Engineer: The target is a putative ribosomal RNA large subunit methyltransferase H from Thermoplasmata: MKITIISLGKLKENYFKAAQEDYLRRIEKFVNIEIVECERILNLDRFDFVAVLDERGKQMSSLEFAEFIRKLEIEGKKVCFIIGGWSGLEENIRKRADGIISLSKFTFPYQLARMILLEQIYRAFTIIRGIDYHK

The starting design is an 89-residue minibinder: GRSSAGLSPAEIEAILAEAERIGREIEAARSSREQSRAVDRLQRLFRRFVSSPEAQREFDLFARAIREHDSPNFAMVLVRLFRDALRRQ

Computed backbone of the complex, before any changes:
């Protein structure tokens, strides 16, 4: 399994950059993960599953998200998460997406949305591996 | 030591330990009122020790999201952002 996060925007503050580094170090114990910052998404063909994060998507609890990740891990999928909002995506990217996922009803600015996704990915792996973190 | 925050390394670690305790209280809260009170304490701690107006606005937005959408699982994101903001200051 490989996880790629595509973010339409850069982190602007050093504390966001530091938190991202900390999350990546924790997640890399479980899975190959990368973050790609870009202004425009050109091609998604290298991915087996493409999920767009948007508050209007399918809402998932932390346990539901962990089960979602577990299934993709068992299948050895190359997974892409897109942060930047559904409405901001070009039509060909929307058509390529395999799902729209919501981890919160609240619409977060993109920097916070990235931190939430990273935390939820980490939490998902602690659940999958039976590590005492999720309450 | 003594940066613009005026804090020694030991003082920073004590503040971060308190922030982590409050984050766990947010996750364990049994009512919206208990959760909101714990979020308020974490916000006050953040505002007291992190001076960046941009960081304060982001944390206030995040704290509001926890209260309004009953998303206590996100408390640890707020604690981590506080840690990194405080240590980088």
């Amino acid at each position: 399994m490989k996880i790629t996060i595509i973010s339409l925007g850069k982190l602007k503050e050093n504390y966001f950059k530091a938190a991202q580094e900390d999350y990546l170090r924790r997640i890399e114990k479980f899975v190959n993960i990368e973050i790609v910052e870009c202004e425009r998404i050109l091609n998604l063909d290298r991915f087996d599953f493409v999920a767009v994060l948007d508050e209007r998507g399918k809402q998932m609890s932390s346990l539901e998200f962990a089960e979602f990740i577990r299934k993709l891990e068992i299948e050895g999928k190359k997974v892409c998460f897109i942060i930047g909002g559904w409405s901001g995506l070009e039509e060909n990217i929307r058509k390529r997406a395999d799902g729209i996922i919501s981890l919160s009803k609240f619409t977060f600015p993109y920097q916070l949305a990235r931190m939430i996704l990273l935390e939820q990915i980490y939490r998902a792996f602690t659940i999958i591996r039976g590590i005492d973190y999720h309450k | 030591g003594r940066s613009s925050a005026g804090l020694s390394p030991a003082e920073i670690e004590a503040i971060l330990a308190e922030a982590e305790r409050i984050g766990r209280e947010i996750e364990a809260a049994r009512s919206s009122r208990e959760q909101s009170r714990a979020v308020d304490r974490l916000q006050r701690l953040f505002r007291r020790f992190v001076s960046s107006p941009e960081a304060q606005r982001e944390f206030d937005l995040f704290a509001r999201a926890i209260r309004e959408h009953d998303s206590p699982n996100f408390a640890m994101v707020l604690v981590r952002l506080f840690r990194d903001a405080l240590r980088r200051q």

How does it sit on the target?

Analyst: The complexes are computed models, and every binding outcome is a prediction drawn from them. The binder mainly uses helices 4 and 5. On helix 4, L61, F62 and A65 cover a hydrophobic patch formed by target F106, F108, L112 and I116, while A55 and E58 meet target Y15 and F16. Helix 5 lies along the target from N73, beside target S62 and R123, to A85, against target Y15. From helix 2, E27 forms a salt bridge with target R123.

Engineer: Take that as the baseline, to be replaced only when a design is superior by the score. What does R to N at position 64 of the binder do?

Analyst: R64, on helix 4, only grazes target F106. The change is predicted to weaken binding, and the design cannot be placed reliably on the target. So slight a contact doesn't explain this, though asparagine's poor fit in helices may contribute.

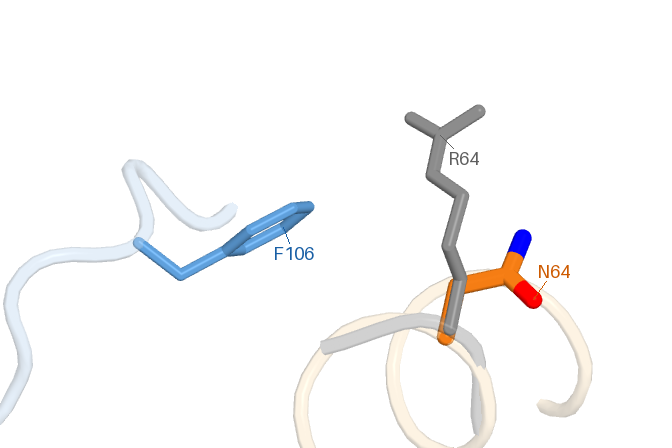
R to N at position 64 is overlaid on the baseline pose near target F106, with the old side chain gray, the new one orange and the target blue. Each close-up shows one of several predicted models, with close polar atoms joined by dashes; the text follows the consensus of the predictions, so the two can differ.

Engineer: How about L to Q at position 61 with F to D at position 62?

Analyst: L61 rests on target F106, and F62 on target F108, L112 and I116. The modelled interface deteriorates, leaving no dependable pose. Polar groups are probably costly to bury in this hydrophobic patch, although neither change can be blamed individually.

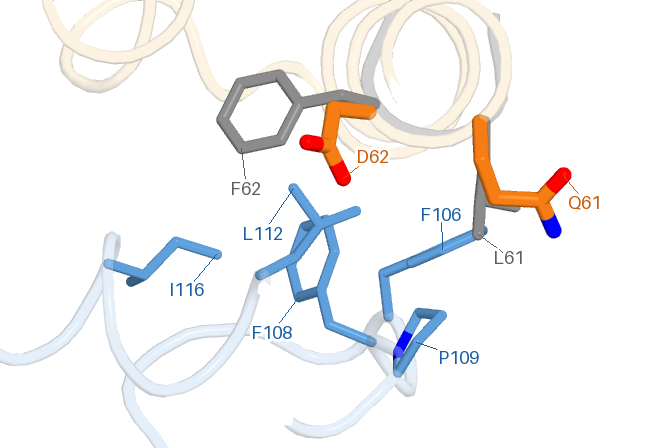
L to Q at position 61 and F to D at position 62 are overlaid on the baseline pose by target F106, F108, L112 and I116.

Engineer: And L to F at position 81?

Analyst: L81, on helix 5, lies against target Y15 and F16. This design is expected to be a weaker binder, and its placement is uncertain. Phenylalanine is still hydrophobic, so the likely trouble is fitting a rigid ring where leucine sits.

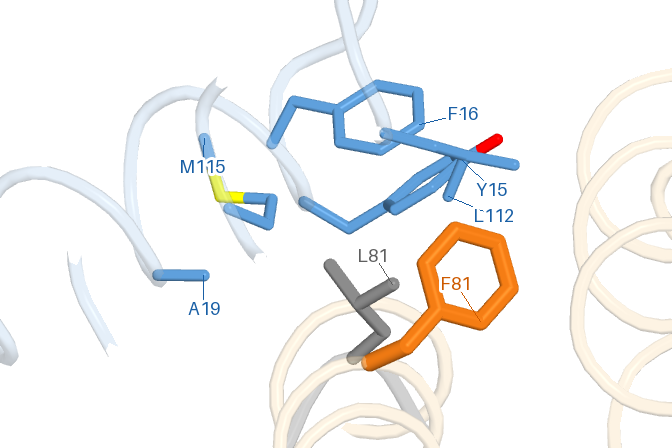
L to F at position 81 is overlaid on the baseline pose among target Y15, F16 and M115.

Engineer: What about D to A at position 84?

Analyst: D84, on helix 5, touches target Y15 and A18 and hydrogen bonds to the backbone of target A19. The modelled interface improves greatly, and this becomes the baseline. A84 nestles against target Y15, A18 and A19. Elsewhere, binder R24 gains packing and a hydrogen bond with target Y133, and binder L61 reaches target L112, while binder H69 leaves target K105. Alanine favors helices and probably spares the cost of stripping water from a carboxylate beside a nonpolar surface.

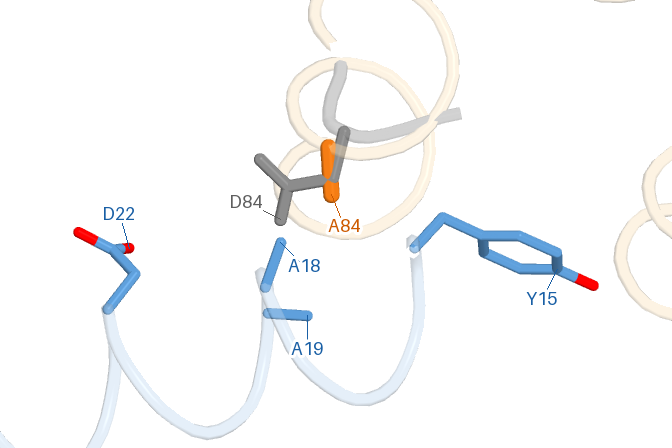
D to A at position 84 is shown with target Y15, A18, A19 and D22.

Engineer: What comes of R to H at position 24 with L to H at position 81?

Analyst: R24, on helix 2, leans on target Y133 and bonds to its backbone, while L81 meets target Y15 and F16. The pair is predicted to be strongly deleterious, and no trustworthy pose emerges. Losing leucine again is a plausible cause, but position 24 may share the responsibility.

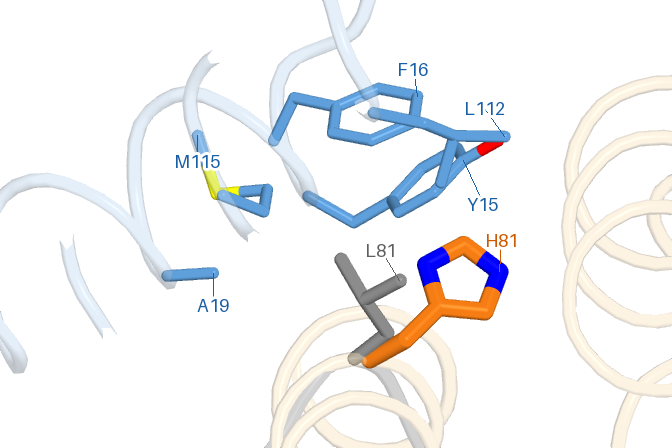
L to H at position 81 is overlaid on the baseline pose near target Y15, F16 and M115.

Engineer: And R to M at position 80?

Analyst: R80, on helix 5, forms salt bridges with target D22 and E119 and hydrogen bonds with target Y23 and Y133, but lies near the positive target R26. The change is predicted to be neutral, so the baseline stays. M80 lies along target A19, D22, Y23 and R26. Packing and relief from charge repulsion may offset the lost polar bonds.

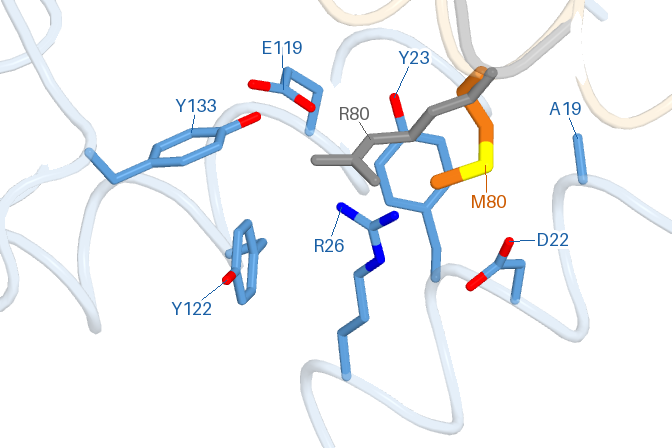
R to M at position 80 appears with target D22, Y23, R26 and E119.

Engineer: What about F to R at position 62 with A to V at position 85?

Analyst: F62 covers target F108, L112 and I116, and A85 touches target Y15. This design is far inferior by the score. The binder shifts, with R62 forming a salt bridge to target E119 and V85 landing on target F106. Binder A55, E58 and L61 lose their respective contacts with target Y15, F16 and F106. Arginine may pull away from the hydrophobic patch toward a charged partner, though valine's added bulk could also move the binder.

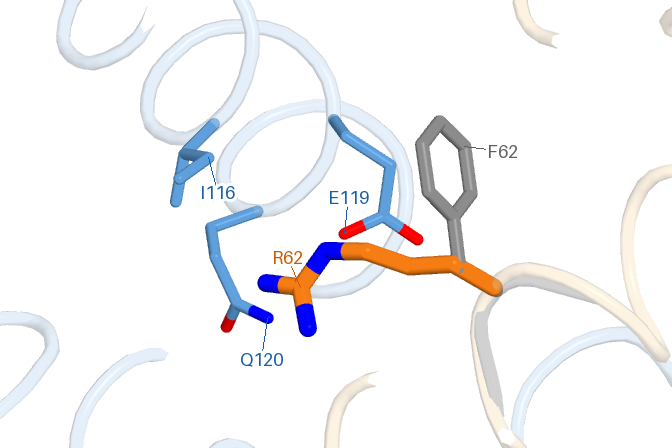
F to R at position 62 is shown near target I116, E119 and Q120, with the old binder overlaid on the new pose.

Engineer: How does R to Y at position 88 fare?

Analyst: R88, at the end of helix 5, touches target N14 and A18. Predicted binding is about the same, and the change isn't kept. Y88 retains only the A18 contact, suggesting that the one with target N14 matters little.

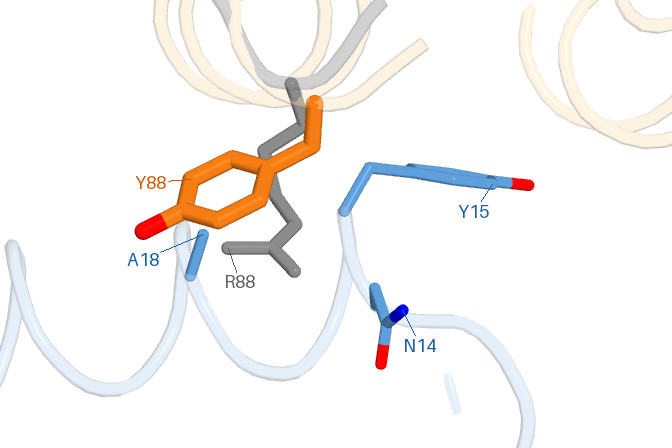
R to Y at position 88 is drawn beside target N14, Y15 and A18.

Engineer: And E to I at position 54?

Analyst: E54, on helix 4, just brushes target Y15. The design is level with the baseline by the score, so E54 stays. I54 rests against target E13, a charged neighbor that probably offers little reward for a hydrophobic side chain.

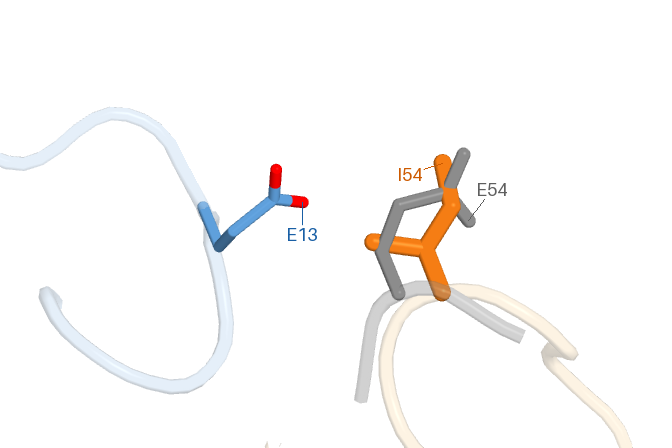
E to I at position 54 is shown beside target E13.

Engineer: What does V to Y at position 77 do?

Analyst: V77, on helix 5, sits against target M115 and E119. The design is expected to be a much weaker binder, with no reliable placement. Tyrosine is probably too large for the space between the helix and the target.

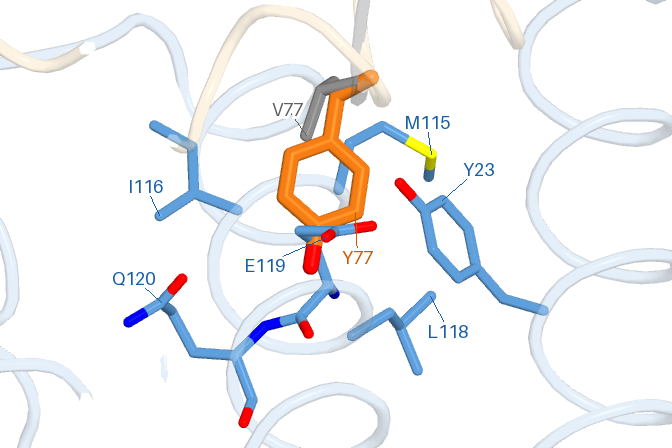
V to Y at position 77 is overlaid on the baseline pose among target Y23, M115, I116 and E119.

Engineer: What about E to N at position 54 with E to D at position 58?

Analyst: E54 has its faint contact with target Y15, and E58, a turn along helix 4, lies on target F16. Together the changes are predicted to strengthen binding, and both join A84 in the baseline. N54 hydrogen bonds to target E13. D58 hydrogen bonds to target Y15 and touches target F16 and L112. The binder backbone at 54 and 55 also bonds to target Y15, while binder V77 loses target M115. Shorter polar side chains may let helix 4 settle into this network, but neither change is isolated.

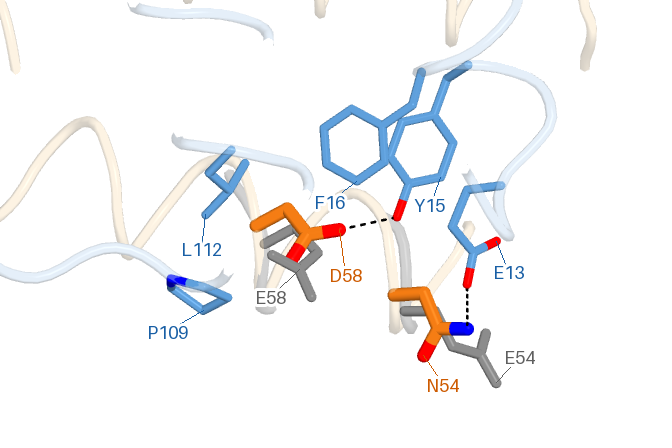
E to N at position 54 and E to D at position 58 are shown with target E13, Y15, F16 and L112.

Engineer: And S to T at position 52?

Analyst: S52 sits in a binder loop, in marginal contact with target Y15. The modelled interface is essentially unchanged, and the baseline stands. T52 makes no lasting target contact, so its extra methyl group probably has little to act on.

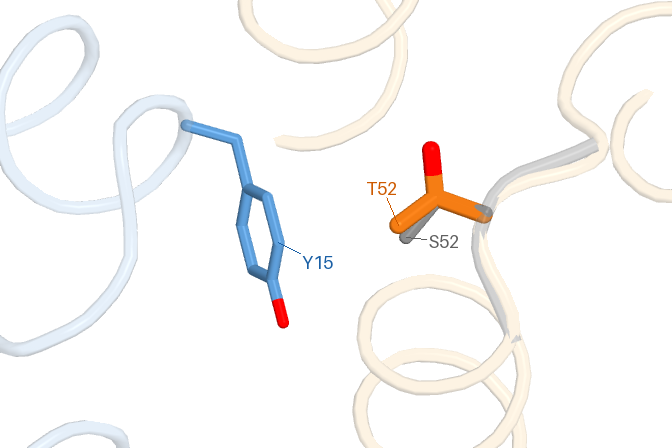
S to T at position 52 appears near target Y15.

Engineer: What does N to F at position 73 do?

Analyst: N73, on helix 5, hydrogen bonds to target S62, touches target R123 and bonds to it through the binder backbone. The modelled interface deteriorates. F73 lies on target Q120 instead, and binder M76 loses target Y133, though binder L81 gains target M115. The bulky ring may sit poorly in this polar corner.

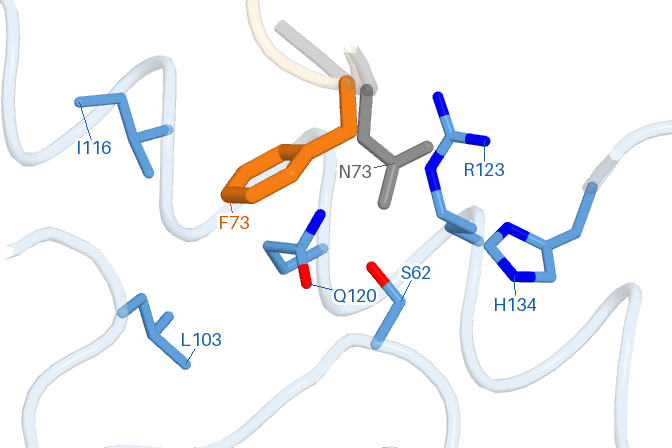
N to F at position 73 is drawn with target S62, Q120 and R123.

Engineer: How about E to D at position 68 with R to Y at position 88?

Analyst: E68, on helix 4, skims target F106, and R88 touches target A18. The pair is predicted to be neutral and isn't carried forward. D68 finds no consistent partner, and Y88 keeps the A18 contact. Both positions seem peripheral.

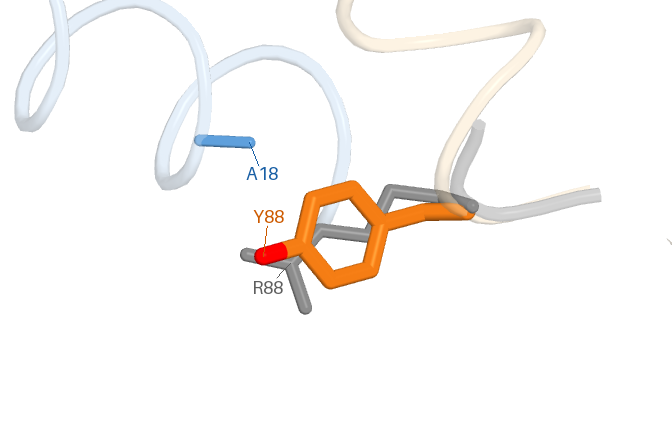
R to Y at position 88 is shown beside target A18.

Engineer: And F to L at position 62?

Analyst: F62 still covers target F108, L112 and I116. This design is superior by the score and becomes the baseline. L62 keeps target F108 and L112, binder V77 picks up target M115 and I116, and binder F59 reaches target Y15. Binder M76 loses target Y133, and binder A84 loses target A18 and A19. A smaller hydrophobic side chain may let the helices seat more comfortably while keeping the patch covered.

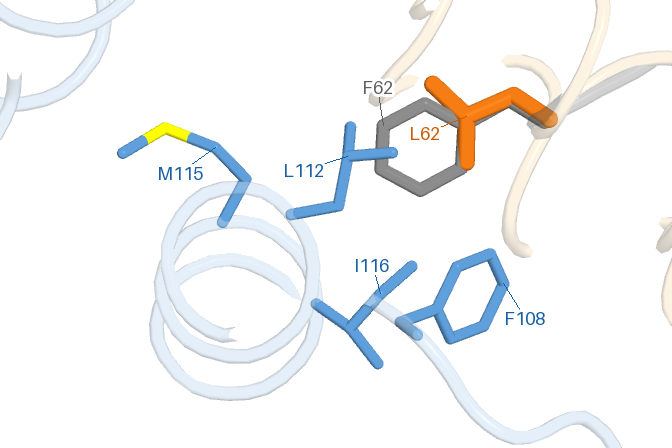
F to L at position 62 appears among target F108, L112, M115 and I116.

Engineer: What about F to D at position 74?

Analyst: F74, on helix 5, contacts target S104, F108 and I116. Predicted binding hardly moves, and the baseline stays. D74 touches only target I116. The contacts don't explain why losing the ring costs so little.

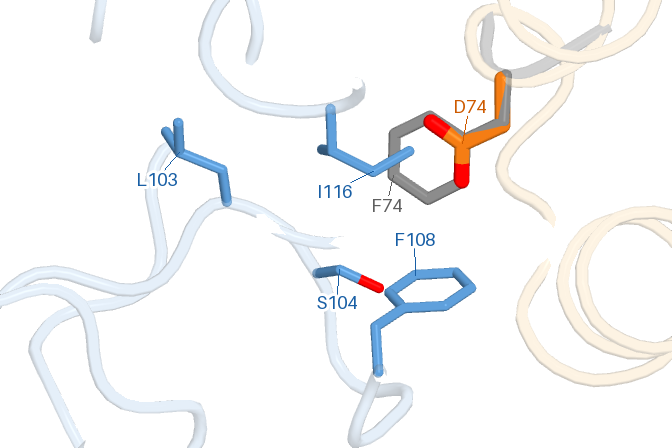
F to D at position 74 is shown with target S104, F108 and I116.

Engineer: And N to G at position 73 with R to N at position 80?

Analyst: N73 bonds to target S62 and touches target R123, while R80 bonds to target D22, E119, Y23 and Y133. The design is comparable by the score and isn't kept. G73 makes only glancing contacts, N80 keeps a hydrogen bond to target Y23, and binder A84 regains target A18 and A19. The lost polar bonds appear dispensable, unless the changes offset each other.

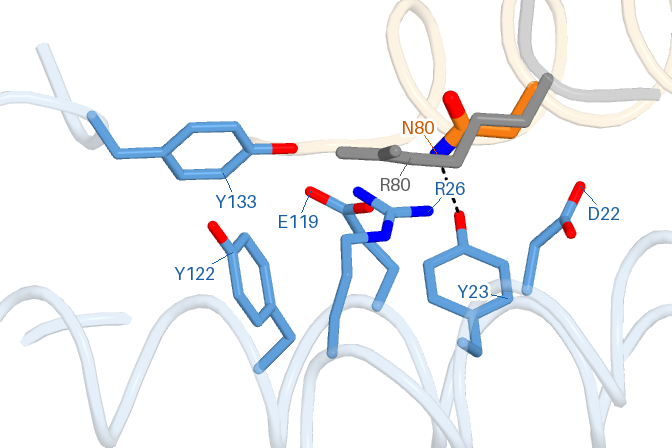
R to N at position 80 is drawn with target D22, Y23, R26 and E119.

Engineer: What comes of H to F at position 69 with F to S at position 74?

Analyst: H69, on helix 4, rests on target K105 and F106, and F74 on target S104, F108 and I116. The pair is predicted to be neutral, leaving the baseline in place. F69 keeps histidine's partners, while S74 only grazes target F108 and I116. This again suggests that position 74 needs no ring.

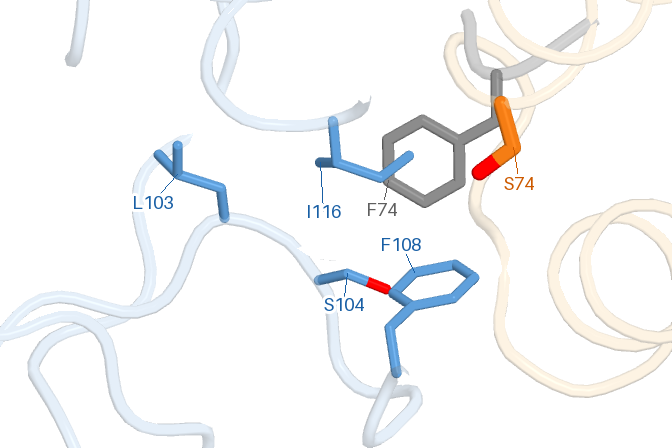
F to S at position 74 appears near target S104, F108 and I116.

Engineer: Which design is best overall?

Analyst: It combines E to N at position 54, E to D at position 58, F to L at position 62 and D to A at position 84. Its interface is modelled with confidence, and it is expected to be a much stronger binder than the start. Its sequence is: GRSSAGLSPAEIEAILAEAERIGREIEAARSSREQSRAVDRLQRLFRRFVSSPNAQRDFDLLARAIREHDSPNFAMVLVRLFRAALRRQ

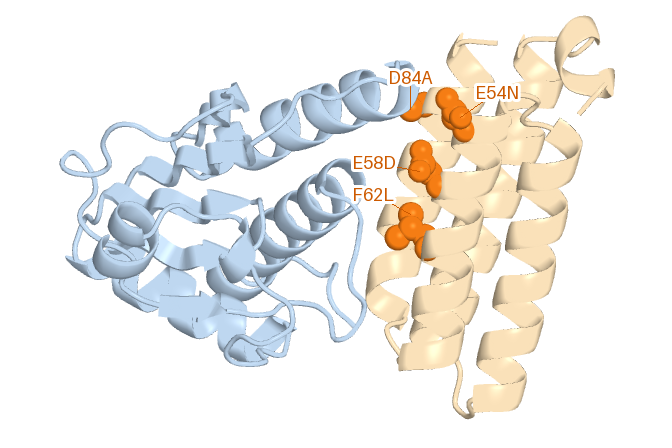
The whole final complex shows the target in pale blue and the binder in pale orange, with side chains that differ from the start as orange spheres.

Engineer: So what does this target want from a binder?

Analyst: The predictions favor modestly sized hydrophobic side chains at the center: binder L61 and L62 over target F106, F108 and L112, binder V77 against target M115 and I116, and binder L81 against target Y15 and F16. They prefer alanine to aspartate at binder position 84, and the short polar pair N54 and D58 beside target E13 and Y15. Binder positions 52, 68, 69, 74, 80 and 88 tolerate the replacements tried. The predictions argue against large rings at binder positions 73, 77 and 81, asparagine at 64 and, on the evidence of paired changes, charge at 62.